The target is a bacterial carboxymuconolactone decarboxylase-like domain-containing protein: MNERNKKLIAIGASVGANCHPCLEFHVGRALEMGIDREEIEAAVEVGKAVRRGAAGSMDKLALNLVRDRLGASSCSAGACSGAGCCS

The starting design is a 93-residue minibinder: SSLLSEEEEEEIEEAILRLLIIAAKNPEFAPLAKKIMYGYATLPEDSPELRADRRRAYEELKAAVEATKNSDSPVVKSARENMEIMIKILAAQ

Folding the sequences together gives this model.
Amino acid sequence: MNERNKKLIAIGASVGANCHPCLEFHVGRALEMGIDREEIEAAVEVGKAVRRGAAGSMDKLALNLVRDRLGASSCSAGACSGAGCCS
Amino acid sequence: SSLLSEEEEEEIEEAILRLLIIAAKNPEFAPLAKKIMYGYATLPEDSPELRADRRRAYEELKAAVEATKNSDSPVVKSARENMEIMIKILAAQ
Repeated sequence: MNERNKKLIAIGASVGANCHPCLEFHVGRALEMGIDREEIEAAVEVGKAVRRGAAGSMDKLALNLVRDRLGASSCSAGACSGAGCCS
Repeated sequence: SSLLSEEEEEEIEEAILRLLIIAAKNPEFAPLAKKIMYGYATLPEDSPELRADRRRAYEELKAAVEATKNSDSPVVKSARENMEIMIKILAAQ
């Protein structure tokens, strides 16, 4: 199978598992392969979907981090106020 | 160490995709999906940083398989099958 897809799945799995060393490792490998930042960020969103099913407060934090780029595209109003990591 | 075949890698990729769908629909499954993804995220053993997390993922998967042994939930049964696959991969490492 495509090596790029395998790295992106590993990134998503790292985020879904909340494993910081895993994420740092796989993002580093993806960058060495020339995978661009936008694809890496898309893989991160996949992992966040799993965590949304597990933790609402973690979902709000992740949405604030990612949505700073996208501007609350699909979020309910509560996510904008709950983040300690954005502001 | 043994090389994973392309077929085994495709099985893992499909399992991760199914876990994402199932976790989105079934909050009780999300903790199990996390353990499977944790195992997958630790597969490269050429980093000392991942060694401890790989060991933890392996132990968590084994404990989760045992803890869910008697569940009649179809979602949990599917997760258990995927956890067993991940355990075998981690043990072969």

The site is mostly helical, combining small target residues (Ala10, Ala13, Ala17, Ala54), nonpolar patches (Ile9, Cys19, Pro21, Cys22, Phe25, Val50) and charged Lys6. All structures and binding effects here are computed and await experimental confirmation. Each candidate mutates the template, meaning the best binder so far.

## Candidate 1

Binder Glu8 has no steady contact; Leu20 touches target Val50, Ala41 target Ala13, Ser14, Cys22 and His26, and Asp53 target Cys19. How would binding shift with p.Glu8Gln, p.Leu20Gly, p.Ala41Gly and p.Asp53Ser?

It is predicted to weaken, and no reliable pose emerges. The glycines may cost packing and helix stability, though no mutation is isolated.

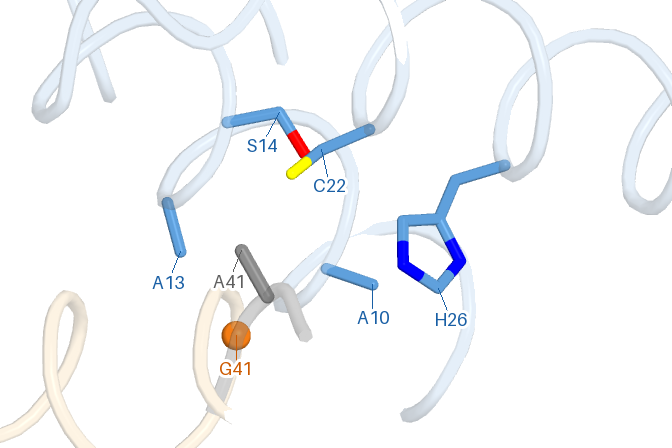
p.Ala41Gly, with the old side chain gray, the new residue orange, and target Ala13, Ser14, Cys22 and His26 blue. Only one of the repeated predictions is pictured each time, with dashes for its possible hydrogen bonds; the text counts only contacts that most of the models share.

## Candidate 2

Binder Ala30 meets target Ala54, and Pro44 target Phe25 and His26. Do p.Ala30Asp and p.Pro44His leave binding intact?

No, predicted binding is severely impaired, and the binder's placement is uncertain. Burying aspartate's charge or accommodating histidine could be costly.

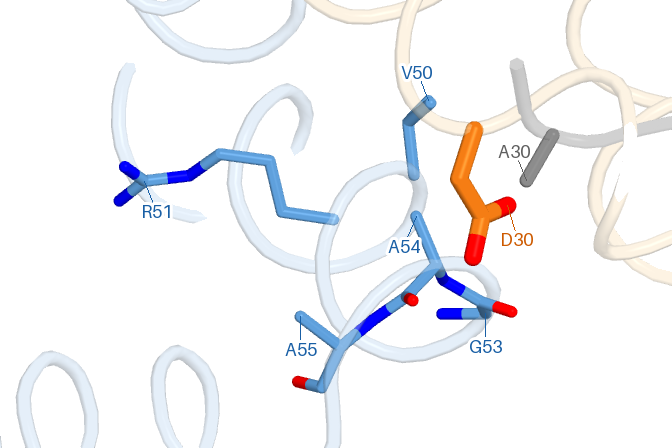
p.Ala30Asp, overlaid on the template's pose, near target Val50, Gly53 and Ala54.

## Candidate 3

Binder Lys34 rests against target Ala17. What is the effect of p.Lys34Gln?

Very favourable: modelled binding improves greatly, making this the template. Gln34 hydrogen-bonds to the backbone of target Gly16. Binder Ala23 replaces Leu20 against target Val50, and binder Pro27 reaches target Gly53. A neutral amide probably suits this backbone site better than a charge.

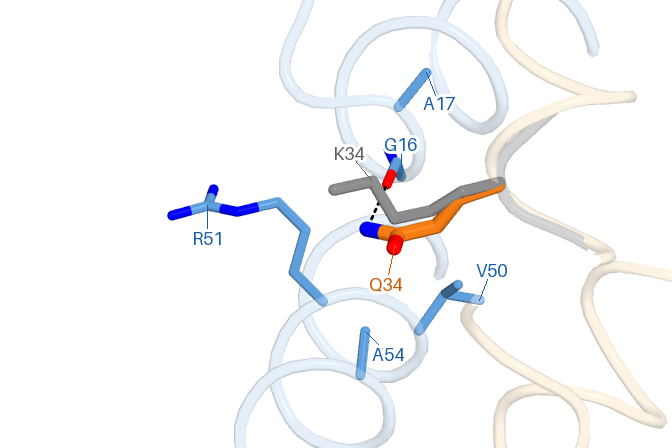
p.Lys34Gln beside target Gly16, Ala17 and Ala54.

## Candidate 4

Binder Leu20 now touches target Val46, while Ile22 lacks a steady partner. What's the verdict on p.Leu20Met with p.Ile22Glu?

Favourable: predicted binding improves, and both are carried forward. Met20 reaches target Ile9 and Gly12 as well as Val46. Flexible methionine may fit better, although Glu22, also without a partner, could help indirectly.

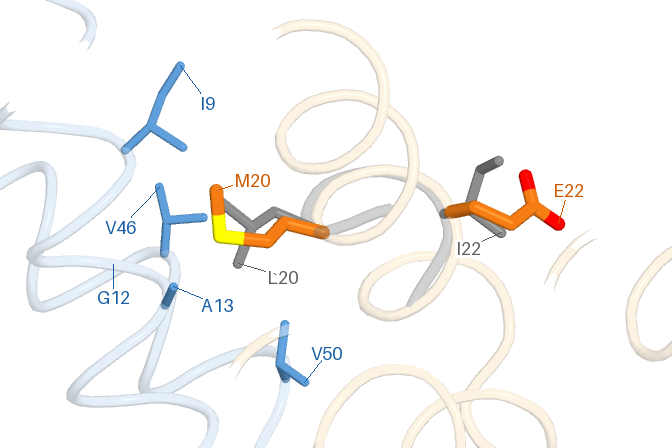
p.Leu20Met and p.Ile22Glu with target Ile9, Gly12 and Val46.

## Candidate 5

Binder Tyr38 lies against target Ala17 and Cys19. Is p.Tyr38Phe bad news for binding?

No, the prediction is about neutral, and the template stays. Phe38 keeps both contacts, suggesting the hydroxyl is dispensable, though binder Asp53 leaves target Cys19.

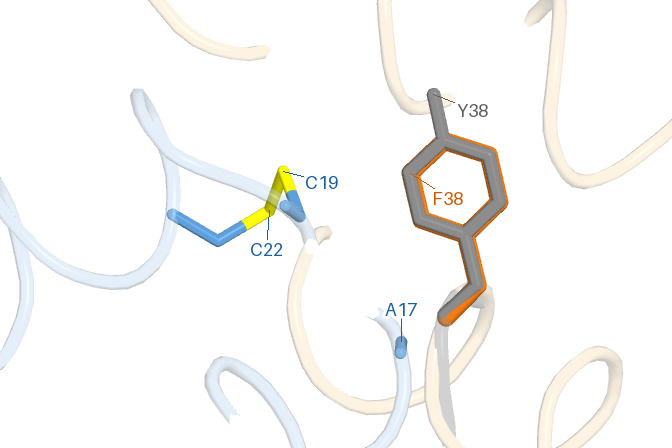
p.Tyr38Phe beside target Ala17, Cys19 and Cys22.

## Candidate 6

Binder Glu13 forms a salt bridge with target Lys6; Met20, Ala41 and Asp53 touch sites including target Val46, Ala13 and Cys19, respectively. How would binding shift with p.Glu13Asp, p.Met20Ala, p.Ala41Gly and p.Asp53Ala?

It is expected to weaken sharply, with no dependable pose. Every side chain shrinks, plausibly loosening several contacts at once.

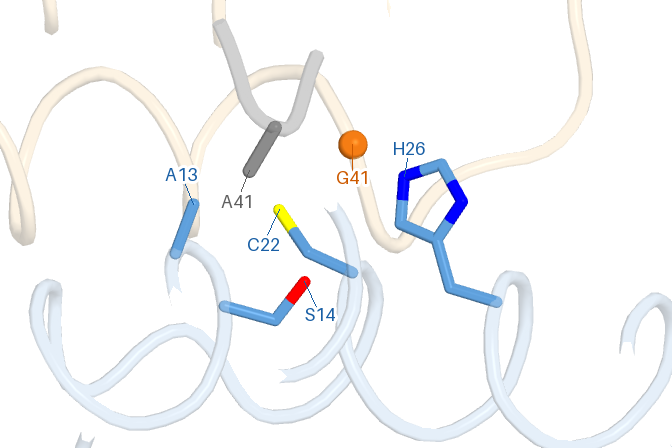
p.Ala41Gly, overlaid on the template's pose, near target Ala13, Cys22 and His26.

## Candidate 7

Binder Glu10 grazes target Met1, Glu13 pairs with target Lys6, Gln34 bonds to target Gly16, and Ala41 adjoins target Ala13. Do p.Glu10Leu, p.Glu13Ser, p.Gln34Tyr and p.Ala41Lys preserve binding?

No, computed binding suffers badly, and no convincing complex forms. Lost polar bonds or a crowded lysine might be responsible.

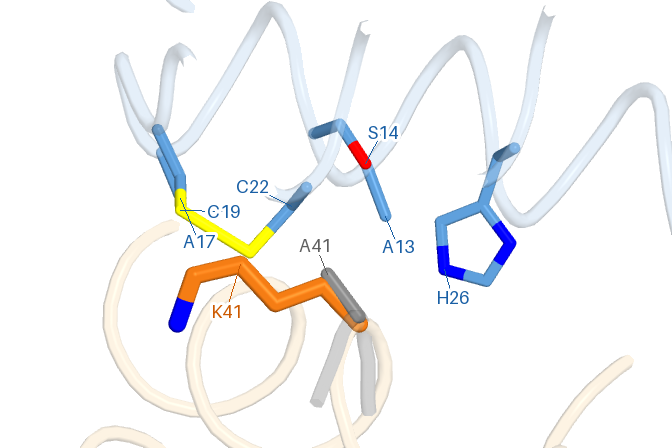
p.Ala41Lys among target Ala13, Ser14, Cys22 and His26.

## Candidate 8

Binder Glu28 only brushes target Ser57. How would you characterise p.Glu28Ser?

Neutral: predicted binding is essentially unaltered, so the template stands. Ser28 makes the same glancing contact, suggesting a peripheral position.

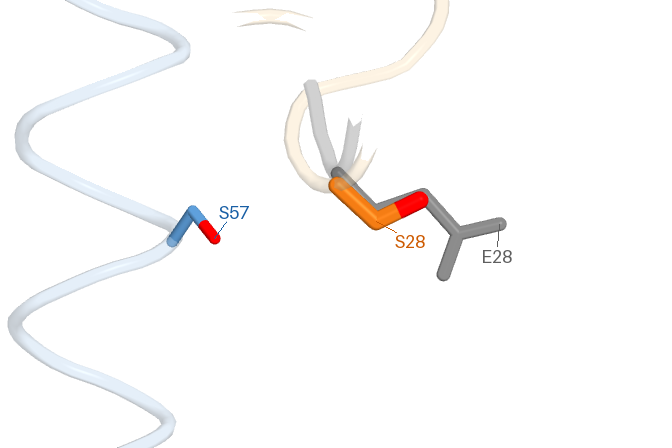
p.Glu28Ser beside target Ser57.

## Candidate 9

Binder Glu49 touches target Phe25, and Asp53 target Cys19. What's the verdict on p.Glu49Ala with p.Asp53Met?

Unfavourable, with weaker modelled binding. Ala49 loses contact, while Met53 adds target Pro21. Binder Glu45 gains target Phe25 and a salt bridge to target Lys7, but Glu13 trades its bridge to target Lys6 for contact with target Ile9. Binder Met20 loses target Ile9, and Pro44 target Phe25. These mixed changes do not clearly explain the decline.

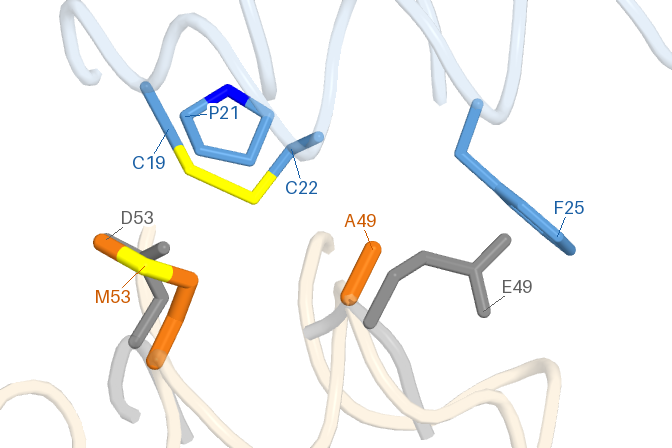
p.Asp53Met and p.Glu49Ala with target Cys19, Pro21 and Phe25.

## Candidate 10

Binder Glu13 pairs with target Lys6, Met20 and Tyr40 share target Ile9, and Ala23 meets target Val50. Are p.Glu13Asp, p.Met20Tyr, p.Ala23Asp and p.Tyr40Ile bad news?

Yes, predicted binding falls steeply, leaving the pose unresolved. A charge beside valine and reshaped nonpolar side chains could each disrupt packing.

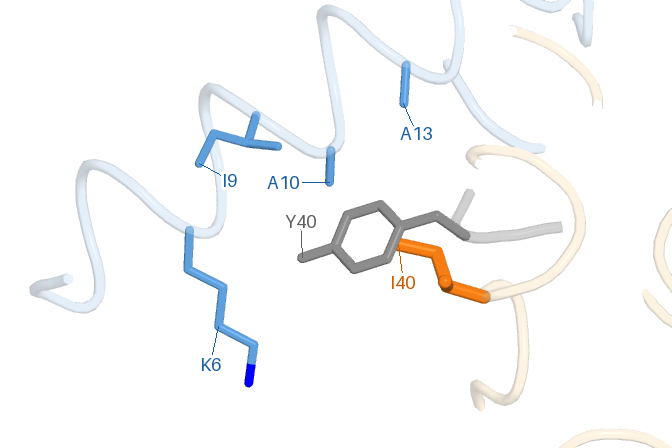
p.Tyr40Ile, overlaid on the template's pose, near target Ile9, Ala10 and Ala13.

## Candidate 11

Binder Glu13, Glu28, Gln34 and Ala41 lie at target Lys6, Ser57, Gly16 and Ala13, respectively. How would binding shift with p.Glu13Ala, p.Glu28Leu, p.Gln34His and p.Ala41Leu?

It is predicted to weaken greatly, with no trustworthy pose. Alanine cannot form the salt bridge, histidine may miss the backbone bond, and leucine may be too large.

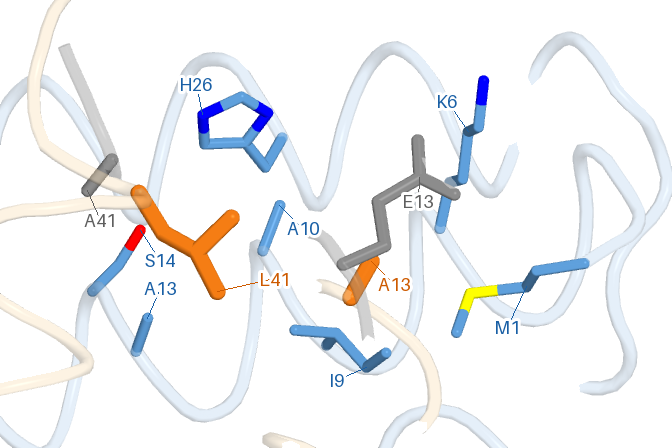
p.Ala41Leu and p.Glu13Ala with target Lys6, Ile9, Ala13 and His26.

## Candidate 12

Binder Ala41 touches target Ala13, Ser14 and Cys22, and its backbone hydrogen-bonds to target His26. Does p.Ala41Leu alone leave binding intact?

No, it severely impairs modelled binding. Leu41 retains target Ala13 and Cys22 but loses Ser14 and the His26 bond. Binder Glu13 loses its salt bridge, and binder Ile16 and Met20 leave target Ile9. The extra bulk probably wedges the surfaces apart.

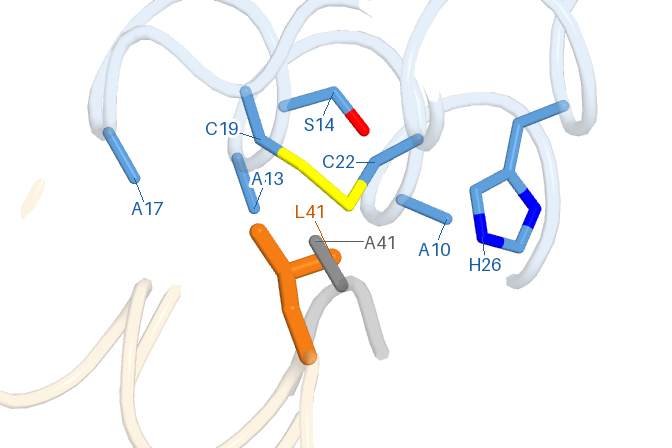
p.Ala41Leu among target Ala13, Ser14, Cys22 and His26.

## Candidate 13

Binder Tyr38 touches target Ala17 and Cys19, Pro44 target Phe25 and His26, and Glu49 target Phe25; Thr68 has no steady partner. What is the effect of p.Tyr38Phe, p.Pro44Val, p.Glu49Ala and p.Thr68Ser?

Favourable: predicted binding improves, and all four enter the template. Phe38 keeps its partners, Val44 grazes target Ala10 and His26, and Ala49 and Ser68 make no steady contact. Binder Glu45 gains target Phe25, and Asp53 target Pro21. Binder Glu13 exchanges its salt bridge for target Ile9, while Met20 loses target Ile9 and Gly12. Replacing proline may let the helix end resettle, but the cause is not isolated.

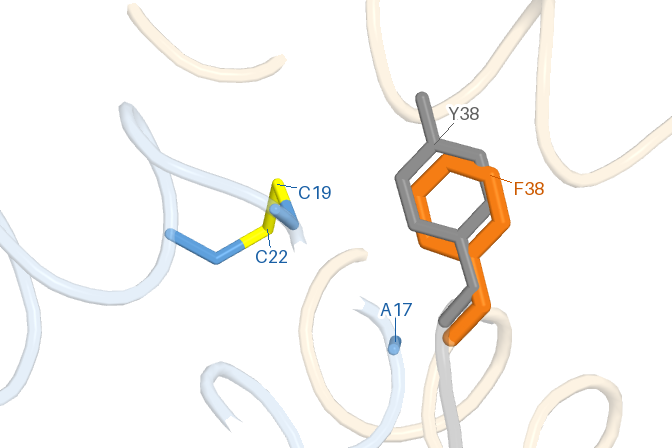
p.Tyr38Phe near target Ala17, Cys19 and Cys22.

## Candidate 14

Binder Glu28 brushes target Ser57, Gln34 engages target Gly16 and Ala54, Glu45 target Phe25 and His26, and Asp53 target Cys19 and Pro21. What's the verdict on p.Glu28Thr, p.Gln34Arg, p.Glu45Ile and p.Asp53Met?

Strongly unfavourable: computed binding is much weaker, without a credible pose. Restoring a long, positive side chain at position 34 is one plausible cause.

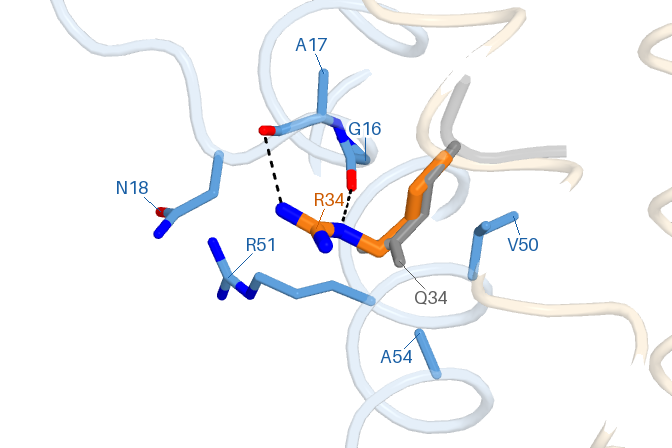
p.Gln34Arg near target Gly16, Arg51 and Ala54.

## Candidate 15

Binder Gln34 bonds to target Gly16 and touches target Ala54, while Ser68 has no steady contact. Are p.Gln34Glu and p.Ser68Thr bad news?

Yes, predicted binding suffers. Glu34 keeps target Ala54 and gains a salt bridge with target Arg51 but loses the backbone bond; Thr68 remains unengaged. Glutamate lacks glutamine's hydrogen-bond donor, which may matter more than the new charge pair.

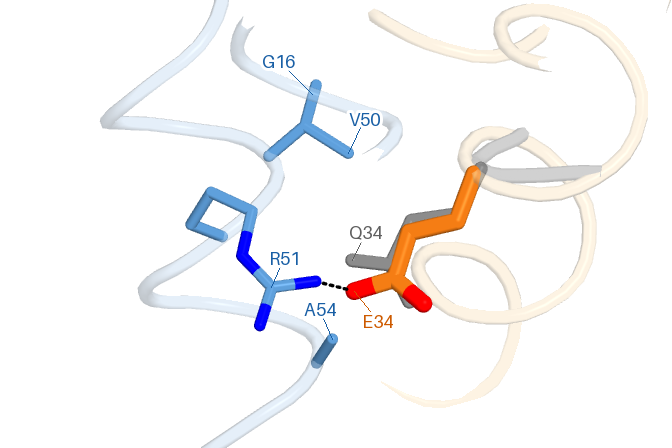
p.Gln34Glu beside target Gly16, Arg51 and Ala54.

## Candidate 16

Binder Ala41 meets target Ala13, Cys22 and His26, and Thr42 grazes target Cys22. Binder Glu45 touches target Phe25 and His26, and Asp53 target Cys19 and Pro21. How would binding shift with p.Ala41Ser, p.Thr42Asn, p.Glu45Asn and p.Asp53Glu?

It is expected to weaken. Ser41 keeps its contacts and adds target Ser14, and Asn42 still grazes. However, Asn45 loses target His26, Glu53 target Cys19, and binder Leu50 target Cys22. That thinner packing may explain the decline.

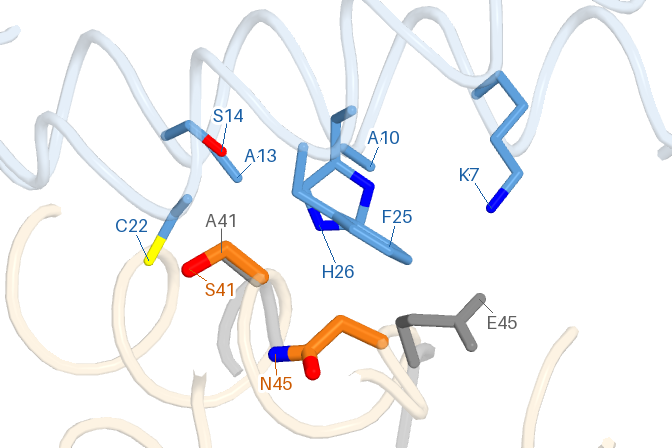
p.Ala41Ser and p.Glu45Asn with target Ala13, Ser14, Phe25 and His26.

## Candidate 17

Binder Ala30 sits against target Gly53 and Ala54. Does p.Ala30Thr leave binding intact?

No, it impairs predicted binding. Thr30 only skims target Val50 and Gly53, suggesting that a larger side chain prevents the helices from approaching closely.

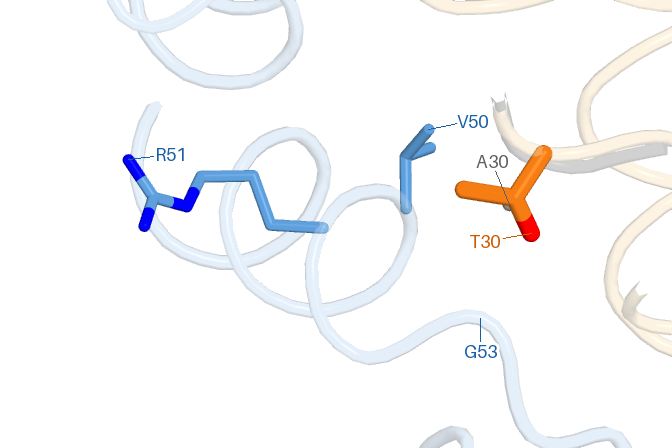
p.Ala30Thr, with the template overlaid on the new pose, near target Val50, Arg51 and Gly53.

## What the predictions favour

Candidate 13 is the overall best, with far better predicted binding than the start. It carries p.Leu20Met, p.Ile22Glu, p.Lys34Gln, p.Tyr38Phe, p.Pro44Val, p.Glu49Ala and p.Thr68Ser.

Its sequence is: SSLLSEEEEEEIEEAILRLMIEAAKNPEFAPLAQKIMFGYATLVEDSPALRADRRRAYEELKAAVEASKNSDSPVVKSARENMEIMIKILAAQ

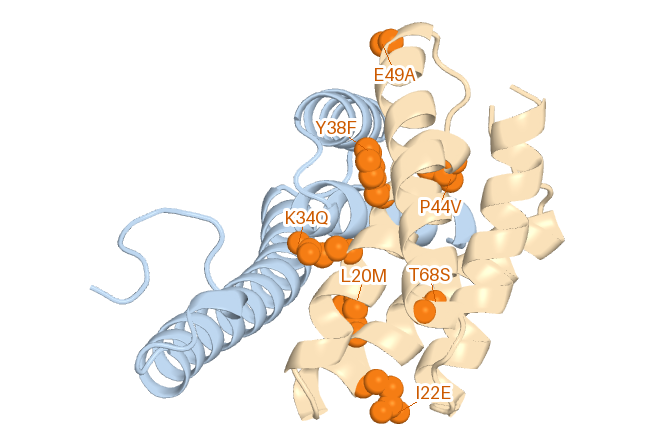
The final complex, with the target pale blue, the binder pale orange, and side chains that differ from the start as orange spheres.

The predictions most clearly favour neutral glutamine at binder position 34, bonding to the backbone of target Gly16, and small alanines at 30 and 41, where the helices meet closely.

Nonpolar packing surrounds them: binder Met20 on target Val46 and Val50, Met37 on target Ala13, Gly16 and Val50, Tyr40 on target Ile9 and Ala10, and Leu50 on target Pro21 and Cys22. Either phenylalanine or tyrosine serves at 38. Acidic binder Glu9 and Glu13 face target Lys6, while Glu45 and Asp53 border the target's Pro21 and Phe25 patch, though none of these four is tested alone.

The predictions argue against added bulk at 30 or 41 and charge at 34. With less certainty, because those mutations come in groups, they also discourage glycine in the contacting helices and replacing binder Asp53.